The target is large ribosomal subunit protein bL12.

Target sequence: MSVTKEQVIEFISNMTVLELSQFIKELEEKFGVSAAAPAVGMMMAAPTAASAEAEAEEKTEFDVILKEAGANKIAVIKVVRALTGLGLKEAKDKVDGAPSTLKEGVSKEDAEEAKKQLTEAGATVEVK

Starting antibody Fv, numbered sequentially along each chain: VH: EVQLVESGGGLVQPGGSLRLSCAASGFTISKAWMHWVRQAPGKGLEWVASIYSDDGETYYADSVKGRFTISADTSKNTAYLQMNSLRAEDTAVYYCARGGPGITSLALAVPYWGQGTLVTVSS VL: DIQMTQSPSSLSASVGDRVTITCRASQSILSNLAWYQQKPGKAPKLLIYSASRLLSGVPSRFSGSRSGTDFTLTISSLQPEDFATYYCQQSYIGILTFGQGTKVEIK

All structures and binding changes described here are computational predictions, not measurements.

## Variant 1

The predicted affinity conferred by heavy-chain Pro111Ile is about equal to that of the starting design, which remains the baseline. Neither residue at this CDR-H3 position makes steady contact with the target.

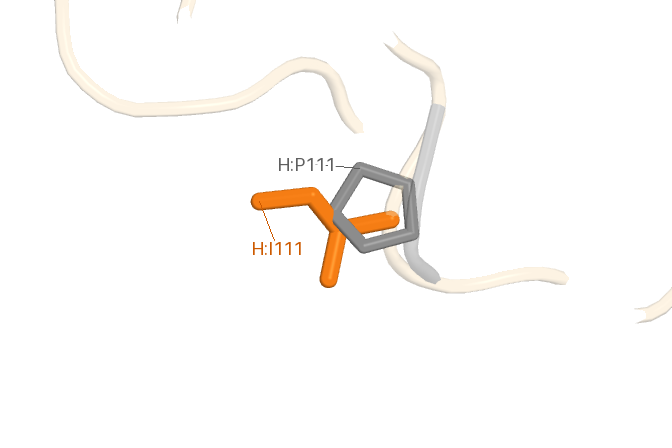
Heavy-chain Pro111Ile, with the old side chain gray and the new one orange; target residues, blue in close-ups, are too distant to appear here. In every panel, a dashed line is a polar contact in that particular model; the description keeps to bonds found in a majority of the models.

## Variant 2

Should the binder carry heavy-chain Glu57Asp/light-chain Arg53Lys, its predicted affinity holds steady, and neither substitution is kept. The shorter Asp57 in CDR-H2 preserves the salt bridge to target Arg81, while Lys53 in CDR-L2 loses the hydrogen bond to the target Gly105 backbone. The pose shifts, separating heavy-chain Ile103 from target Leu102 and adding heavy-chain contacts with target Thr16 and Glu19.

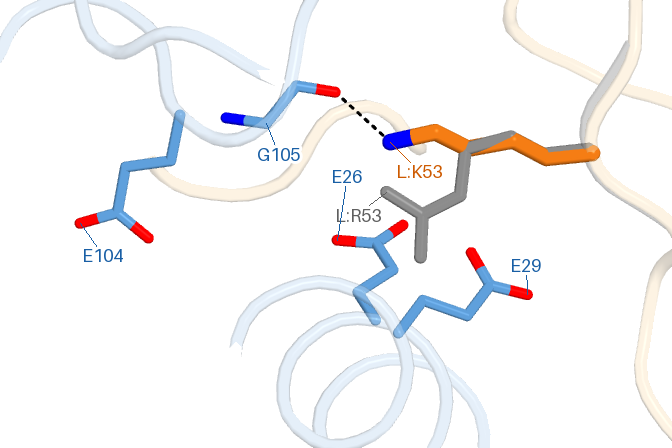
Light-chain Arg53Lys with target Glu26, Glu29, Glu104 and Gly105.

## Variant 3

The computed effect of heavy-chain Ile103Arg on binding is essentially null, so isoleucine stays. This CDR-H3 residue keeps its backbone hydrogen bond to target Glu104 but trades packing against Leu102 and Glu104 for a salt bridge to the latter. Lost packing and repulsion from nearby target Lys94 may cancel that gain.

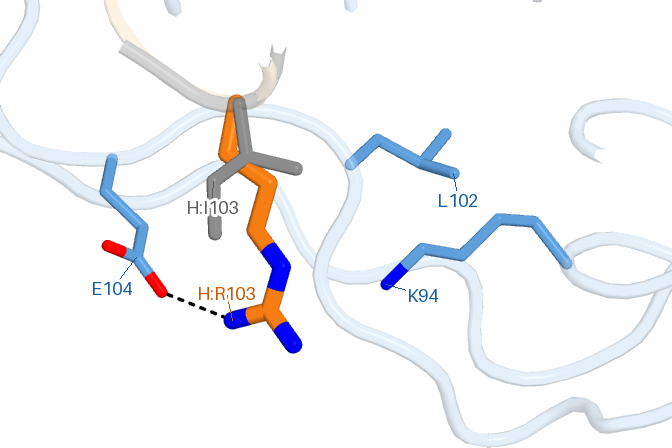
Heavy-chain Ile103Arg with target Lys94, Leu102 and Glu104.

## Variant 4

Light-chain Arg53Lys alone confers a predicted affinity matching the baseline's and is not retained. Here lysine preserves the hydrogen bond to the target Gly105 backbone. The pose shifts, gaining light-chain contacts with target Asp110 and Glu113 while losing heavy-chain contacts with target Leu88 and Leu102.

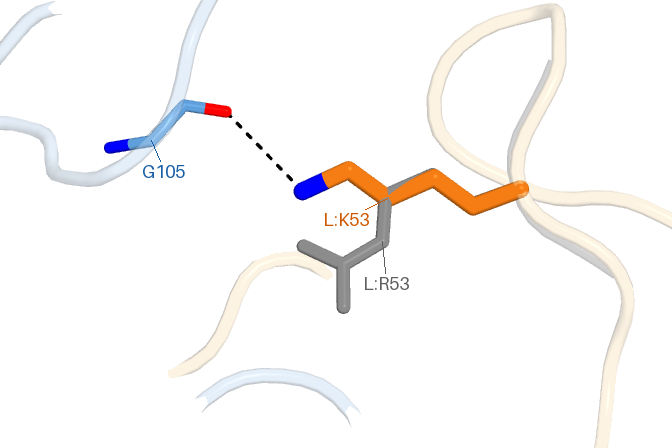
Light-chain Arg53Lys with target Gly105.

## Variant 5

With light-chain Leu30Ala, affinity is expected to fall, and the baseline stands. Leu30 in CDR-L1 only grazes target Leu83, Glu113 and Gln117, yet the alanine variant cannot be placed reliably on the target. Leucine's bulk may help seat the loop more than these light contacts suggest.

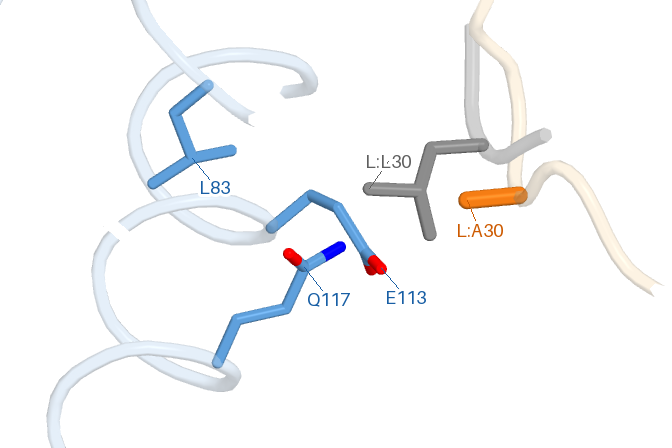
Light-chain Leu30Ala with target Leu83, Glu113 and Gln117.

## Variant 6

The modelled effect of heavy-chain Leu108His on binding is favorable, and this variant becomes the baseline. Leucine in CDR-H3 merely brushes target residues Ala82 to Gly85, whereas histidine hydrogen-bonds to the Leu83 backbone. Helix ends often expose backbone carbonyls, which may explain why a polar ring suits this spot. Heavy-chain Asp55, Glu57 and Tyr59 also gain hydrogen bonds, to the target Lys89 backbone, Leu88 backbone and Arg81, respectively.

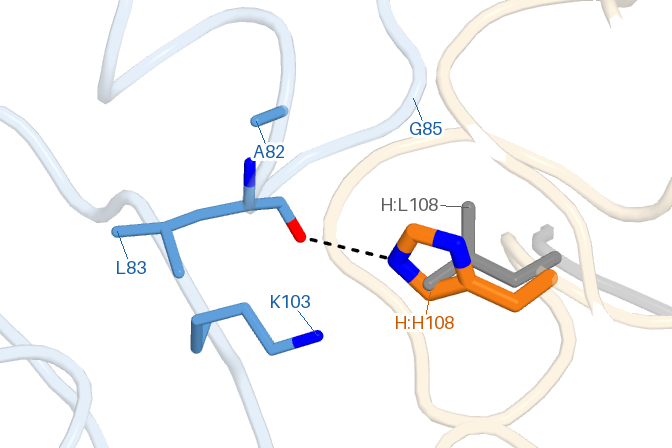
Heavy-chain Leu108His with target Ala82, Leu83, Gly85 and Lys103.

## Variant 7

The predicted affinity conferred by heavy-chain Ser105Tyr trails that of the baseline, so serine stays. Both residues only skim target Glu104 and Gly105. The large ring may disturb CDR-H3, since heavy-chain Ile103 loses its packing against target Thr84 and Leu86. The bond between heavy-chain Tyr59 and target Arg81 also disappears.

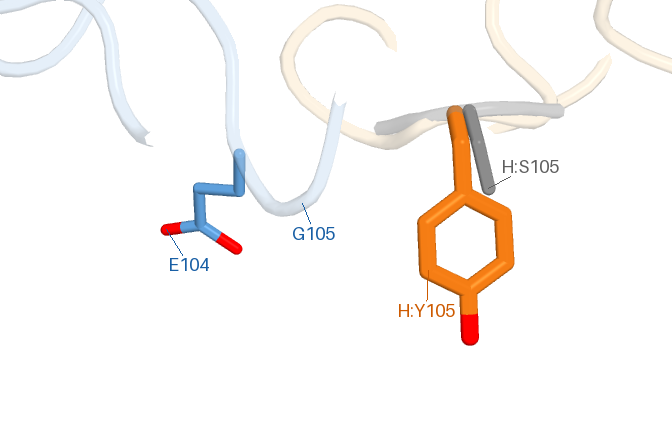
Heavy-chain Ser105Tyr with target Glu104 and Gly105.

## Variant 8

Should the binder carry heavy-chain Tyr59Leu, its computed affinity is about unchanged, and the baseline is kept. Leucine at this CDR-H2 position gives up the hydrogen bond to target Arg81 and finds no lasting contact, suggesting that the bond is dispensable.

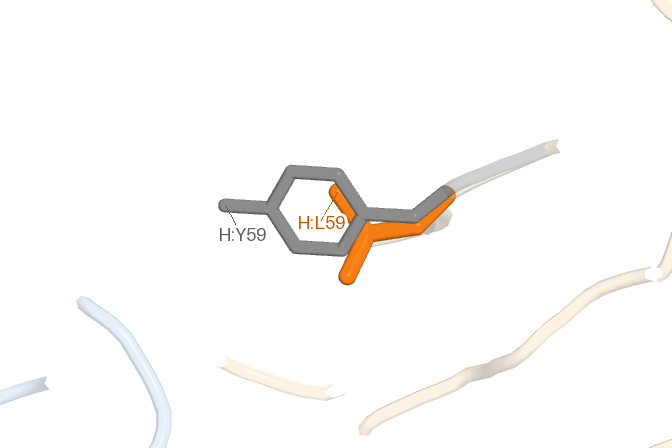
Heavy-chain Tyr59Leu, with no target residue close enough to be drawn.

## Variant 9

On the baseline containing heavy-chain His108, light-chain Arg53Lys has a negligible predicted effect on binding and is not adopted. Lysine keeps the hydrogen bond to the target Gly105 backbone but loses arginine's packing and salt bridge with target Glu61, which apparently contribute little.

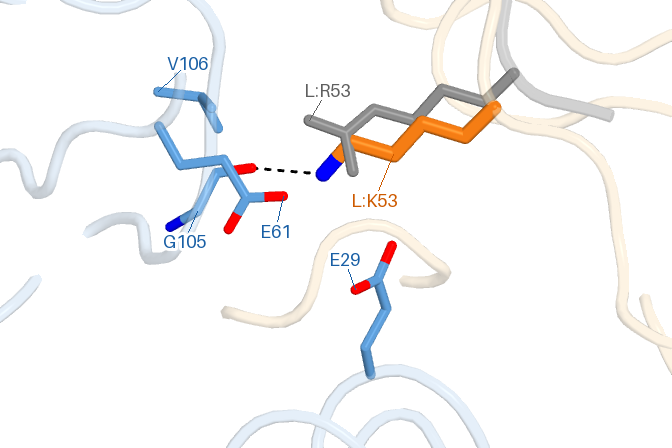
Light-chain Arg53Lys with target Glu29, Glu61, Gly105 and Val106.

## Variant 10

Heavy-chain Tyr52His confers a modelled affinity level with the baseline's, and tyrosine stays. In CDR-H2, tyrosine rests against target Leu86, Gly87 and Glu90 and hydrogen-bonds to Glu90, while the smaller histidine keeps only the Gly87 contact. The pose shifts, and light-chain Arg66 loses its salt bridge to target Glu109. The contacts do not explain why these losses are tolerated.

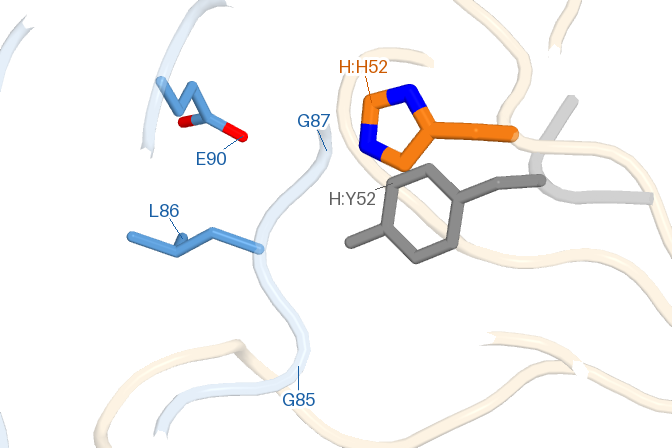
Heavy-chain Tyr52His with target Gly85, Leu86, Gly87 and Glu90.

## Variant 11

With light-chain Leu30Pro, affinity is predicted to fall sharply, so leucine is retained. Leucine lies against target Glu113 in the baseline, whereas the proline variant has no dependable binding pose. Proline shortens the side chain, as alanine does, and may additionally distort the CDR-L1 backbone.

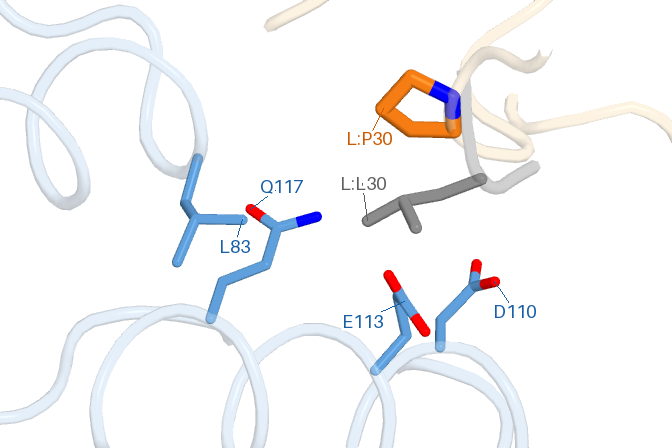
Light-chain Leu30Pro, laid onto the baseline pose, with target Leu83, Asp110, Glu113 and Gln117.

## Variant 12

The computed effect of heavy-chain Ile103Val on binding is unfavorable, leaving the baseline in place. Isoleucine nestles against target Thr84, Leu86, Leu102 and Glu104 and forms backbone hydrogen bonds with Thr84 and Glu104. Valine retains only the Glu104 bond and is probably too short to fill this partly hydrophobic patch. Heavy-chain Tyr52 also loses contact with target Leu86.

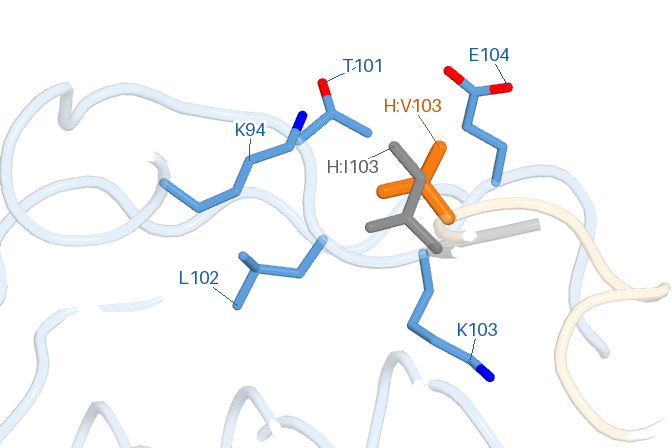
Heavy-chain Ile103Val with target Lys94, Leu102 and Glu104.

## Variant 13

The predicted affinity conferred by heavy-chain Ile103Met exceeds that of the baseline, and methionine is carried forward. It gives up target Glu104 but keeps the Thr84 backbone bond and the packing against Thr84, Leu86 and Leu102, and it reaches Lys94. A long, flexible, neutral side chain plausibly fits here without arginine's charge repulsion. Light-chain Ser28 gains a hydrogen bond to target Glu113, and light-chain Leu30 settles against target Asp110 and Ala114, although heavy-chain Trp33, Tyr52 and Asp55 lose contacts along the target's Gly85 to Leu88 stretch.

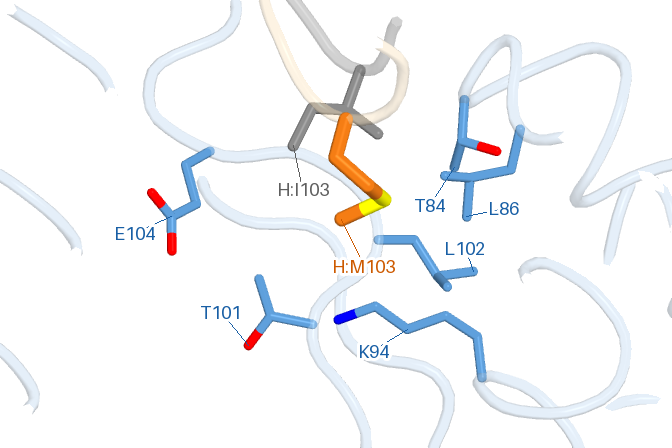
Heavy-chain Ile103Met with target Thr84, Leu86, Lys94, Leu102 and Glu104.

## Variant 14

Should the binder carry heavy-chain Glu57Lys/light-chain Leu30Arg, its predicted affinity drops steeply, and neither substitution is kept. In the baseline, Glu57 pairs with target Arg81, and Leu30 fits against target Leu83, Asp110, Glu113 and Ala114. The variant yields no trustworthy pose. Lysine could repel Arg81 and arginine could disrupt the leucine's packing, but their effects cannot be separated.

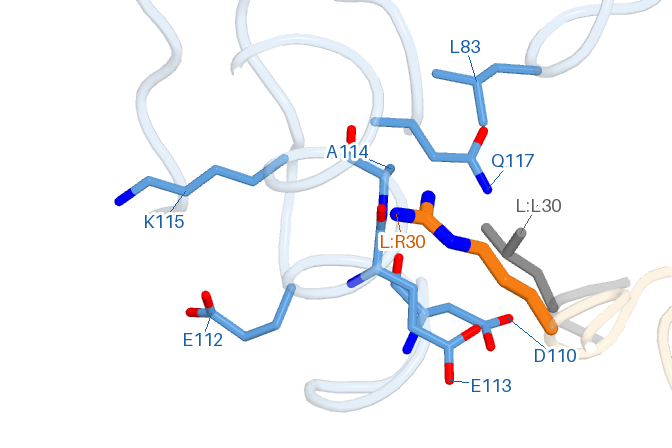
Light-chain Leu30Arg, laid onto the baseline pose, with target Leu83, Asp110, Glu113 and Ala114.

## Variant 15

The modelled effect of heavy-chain Gly99Gln/Thr104Ser on binding is favorable, and the pair joins the baseline. Neither CDR-H3 position touches the target consistently, before or after, so contacts do not explain the gain. An effect on loop shape is possible, but neither substitution can be credited alone.

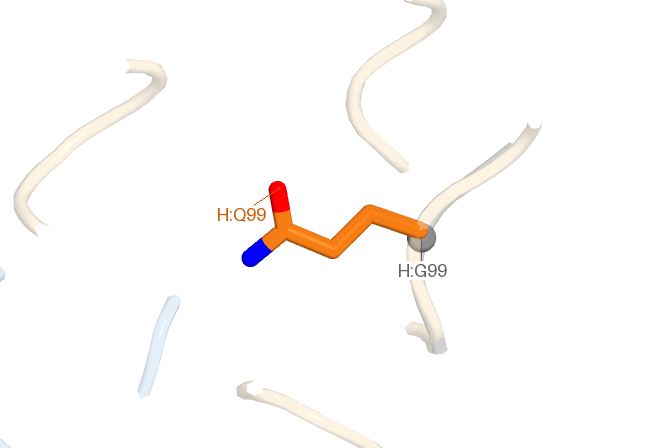
Heavy-chain Gly99Gln, with no target residue close enough to be drawn.

## Variant 16

Heavy-chain Tyr52Trp/light-chain Asn32Arg confers a predicted affinity below the baseline's and is not retained. Tryptophan adds packing against target Leu86 but loses the hydrogen bond to Glu90. In CDR-L1, a glancing contact with target Lys103 gives way to equally slight ones with Ala82 and Leu83. Histidine at heavy-chain 52 loses the same bond without penalty, so the added bulk or charge may matter instead, though neither substitution is isolated.

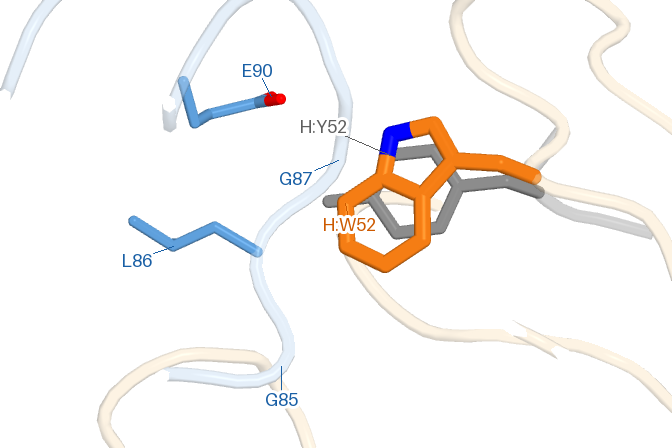
Heavy-chain Tyr52Trp with target Gly85, Leu86, Gly87 and Glu90.

## Final design and target preferences

The best design is variant 15, carrying heavy-chain Gly99Gln/Ile103Met/Thr104Ser/Leu108His. It is predicted to bind far better than the starting design, with a confidently modelled interface.

Final sequence: VH: EVQLVESGGGLVQPGGSLRLSCAASGFTISKAWMHWVRQAPGKGLEWVASIYSDDGETYYADSVKGRFTISADTSKNTAYLQMNSLRAEDTAVYYCARQGPGMSSLAHAVPYWGQGTLVTVSS VL: DIQMTQSPSSLSASVGDRVTITCRASQSILSNLAWYQQKPGKAPKLLIYSASRLLSGVPSRFSGSRSGTDFTLTISSLQPEDFATYYCQQSYIGILTFGQGTKVEIK

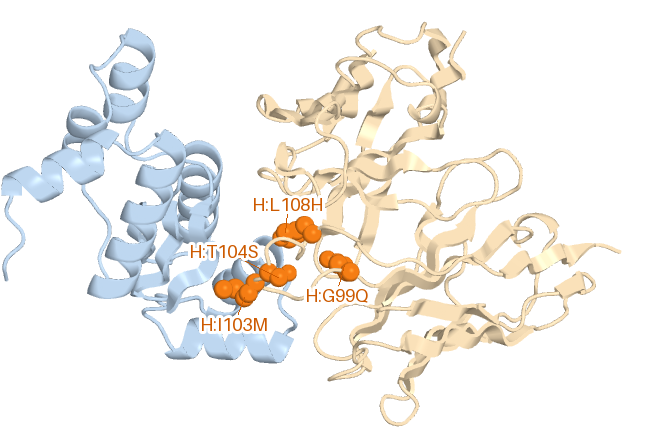
The final complex, with the target pale blue, the binder pale orange and side chains that differ from the start as orange spheres.

The predictions favor a long, neutral side chain at heavy-chain 103, with methionine spanning target Thr84, Leu86, Lys94 and Leu102. They also favor histidine at heavy-chain 108, bonding to the target Leu83 backbone, and the heavy-chain Gln99/Ser104 pair. Leucine is preferred at light-chain 30, against target Leu83 and the helix bearing Asp110, Glu113 and Ala114.

Complementary polar contacts surround these positions. An acidic residue at heavy-chain 57 meets target Arg81, and heavy-chain Lys31 and Tyr52 engage target Glu90. Light-chain Ser28, Ser31 and framework Arg66 together meet the acidic target patch of Glu109, Asp110 and Glu113, while light-chain Tyr92 and Ile93 cover target Ala82 and Arg81. Most of these residues are not varied, so their importance is inferred from the modelled structure.

Heavy-chain 59 and 111 and light-chain 53 tolerate the substitutions tried, as does heavy-chain 52 with histidine. The predictions argue against alanine or proline at light-chain 30, valine at heavy-chain 103 and tyrosine at heavy-chain 105. They also disfavor the combinations heavy-chain Glu57Lys/light-chain Leu30Arg and heavy-chain Tyr52Trp/light-chain Asn32Arg.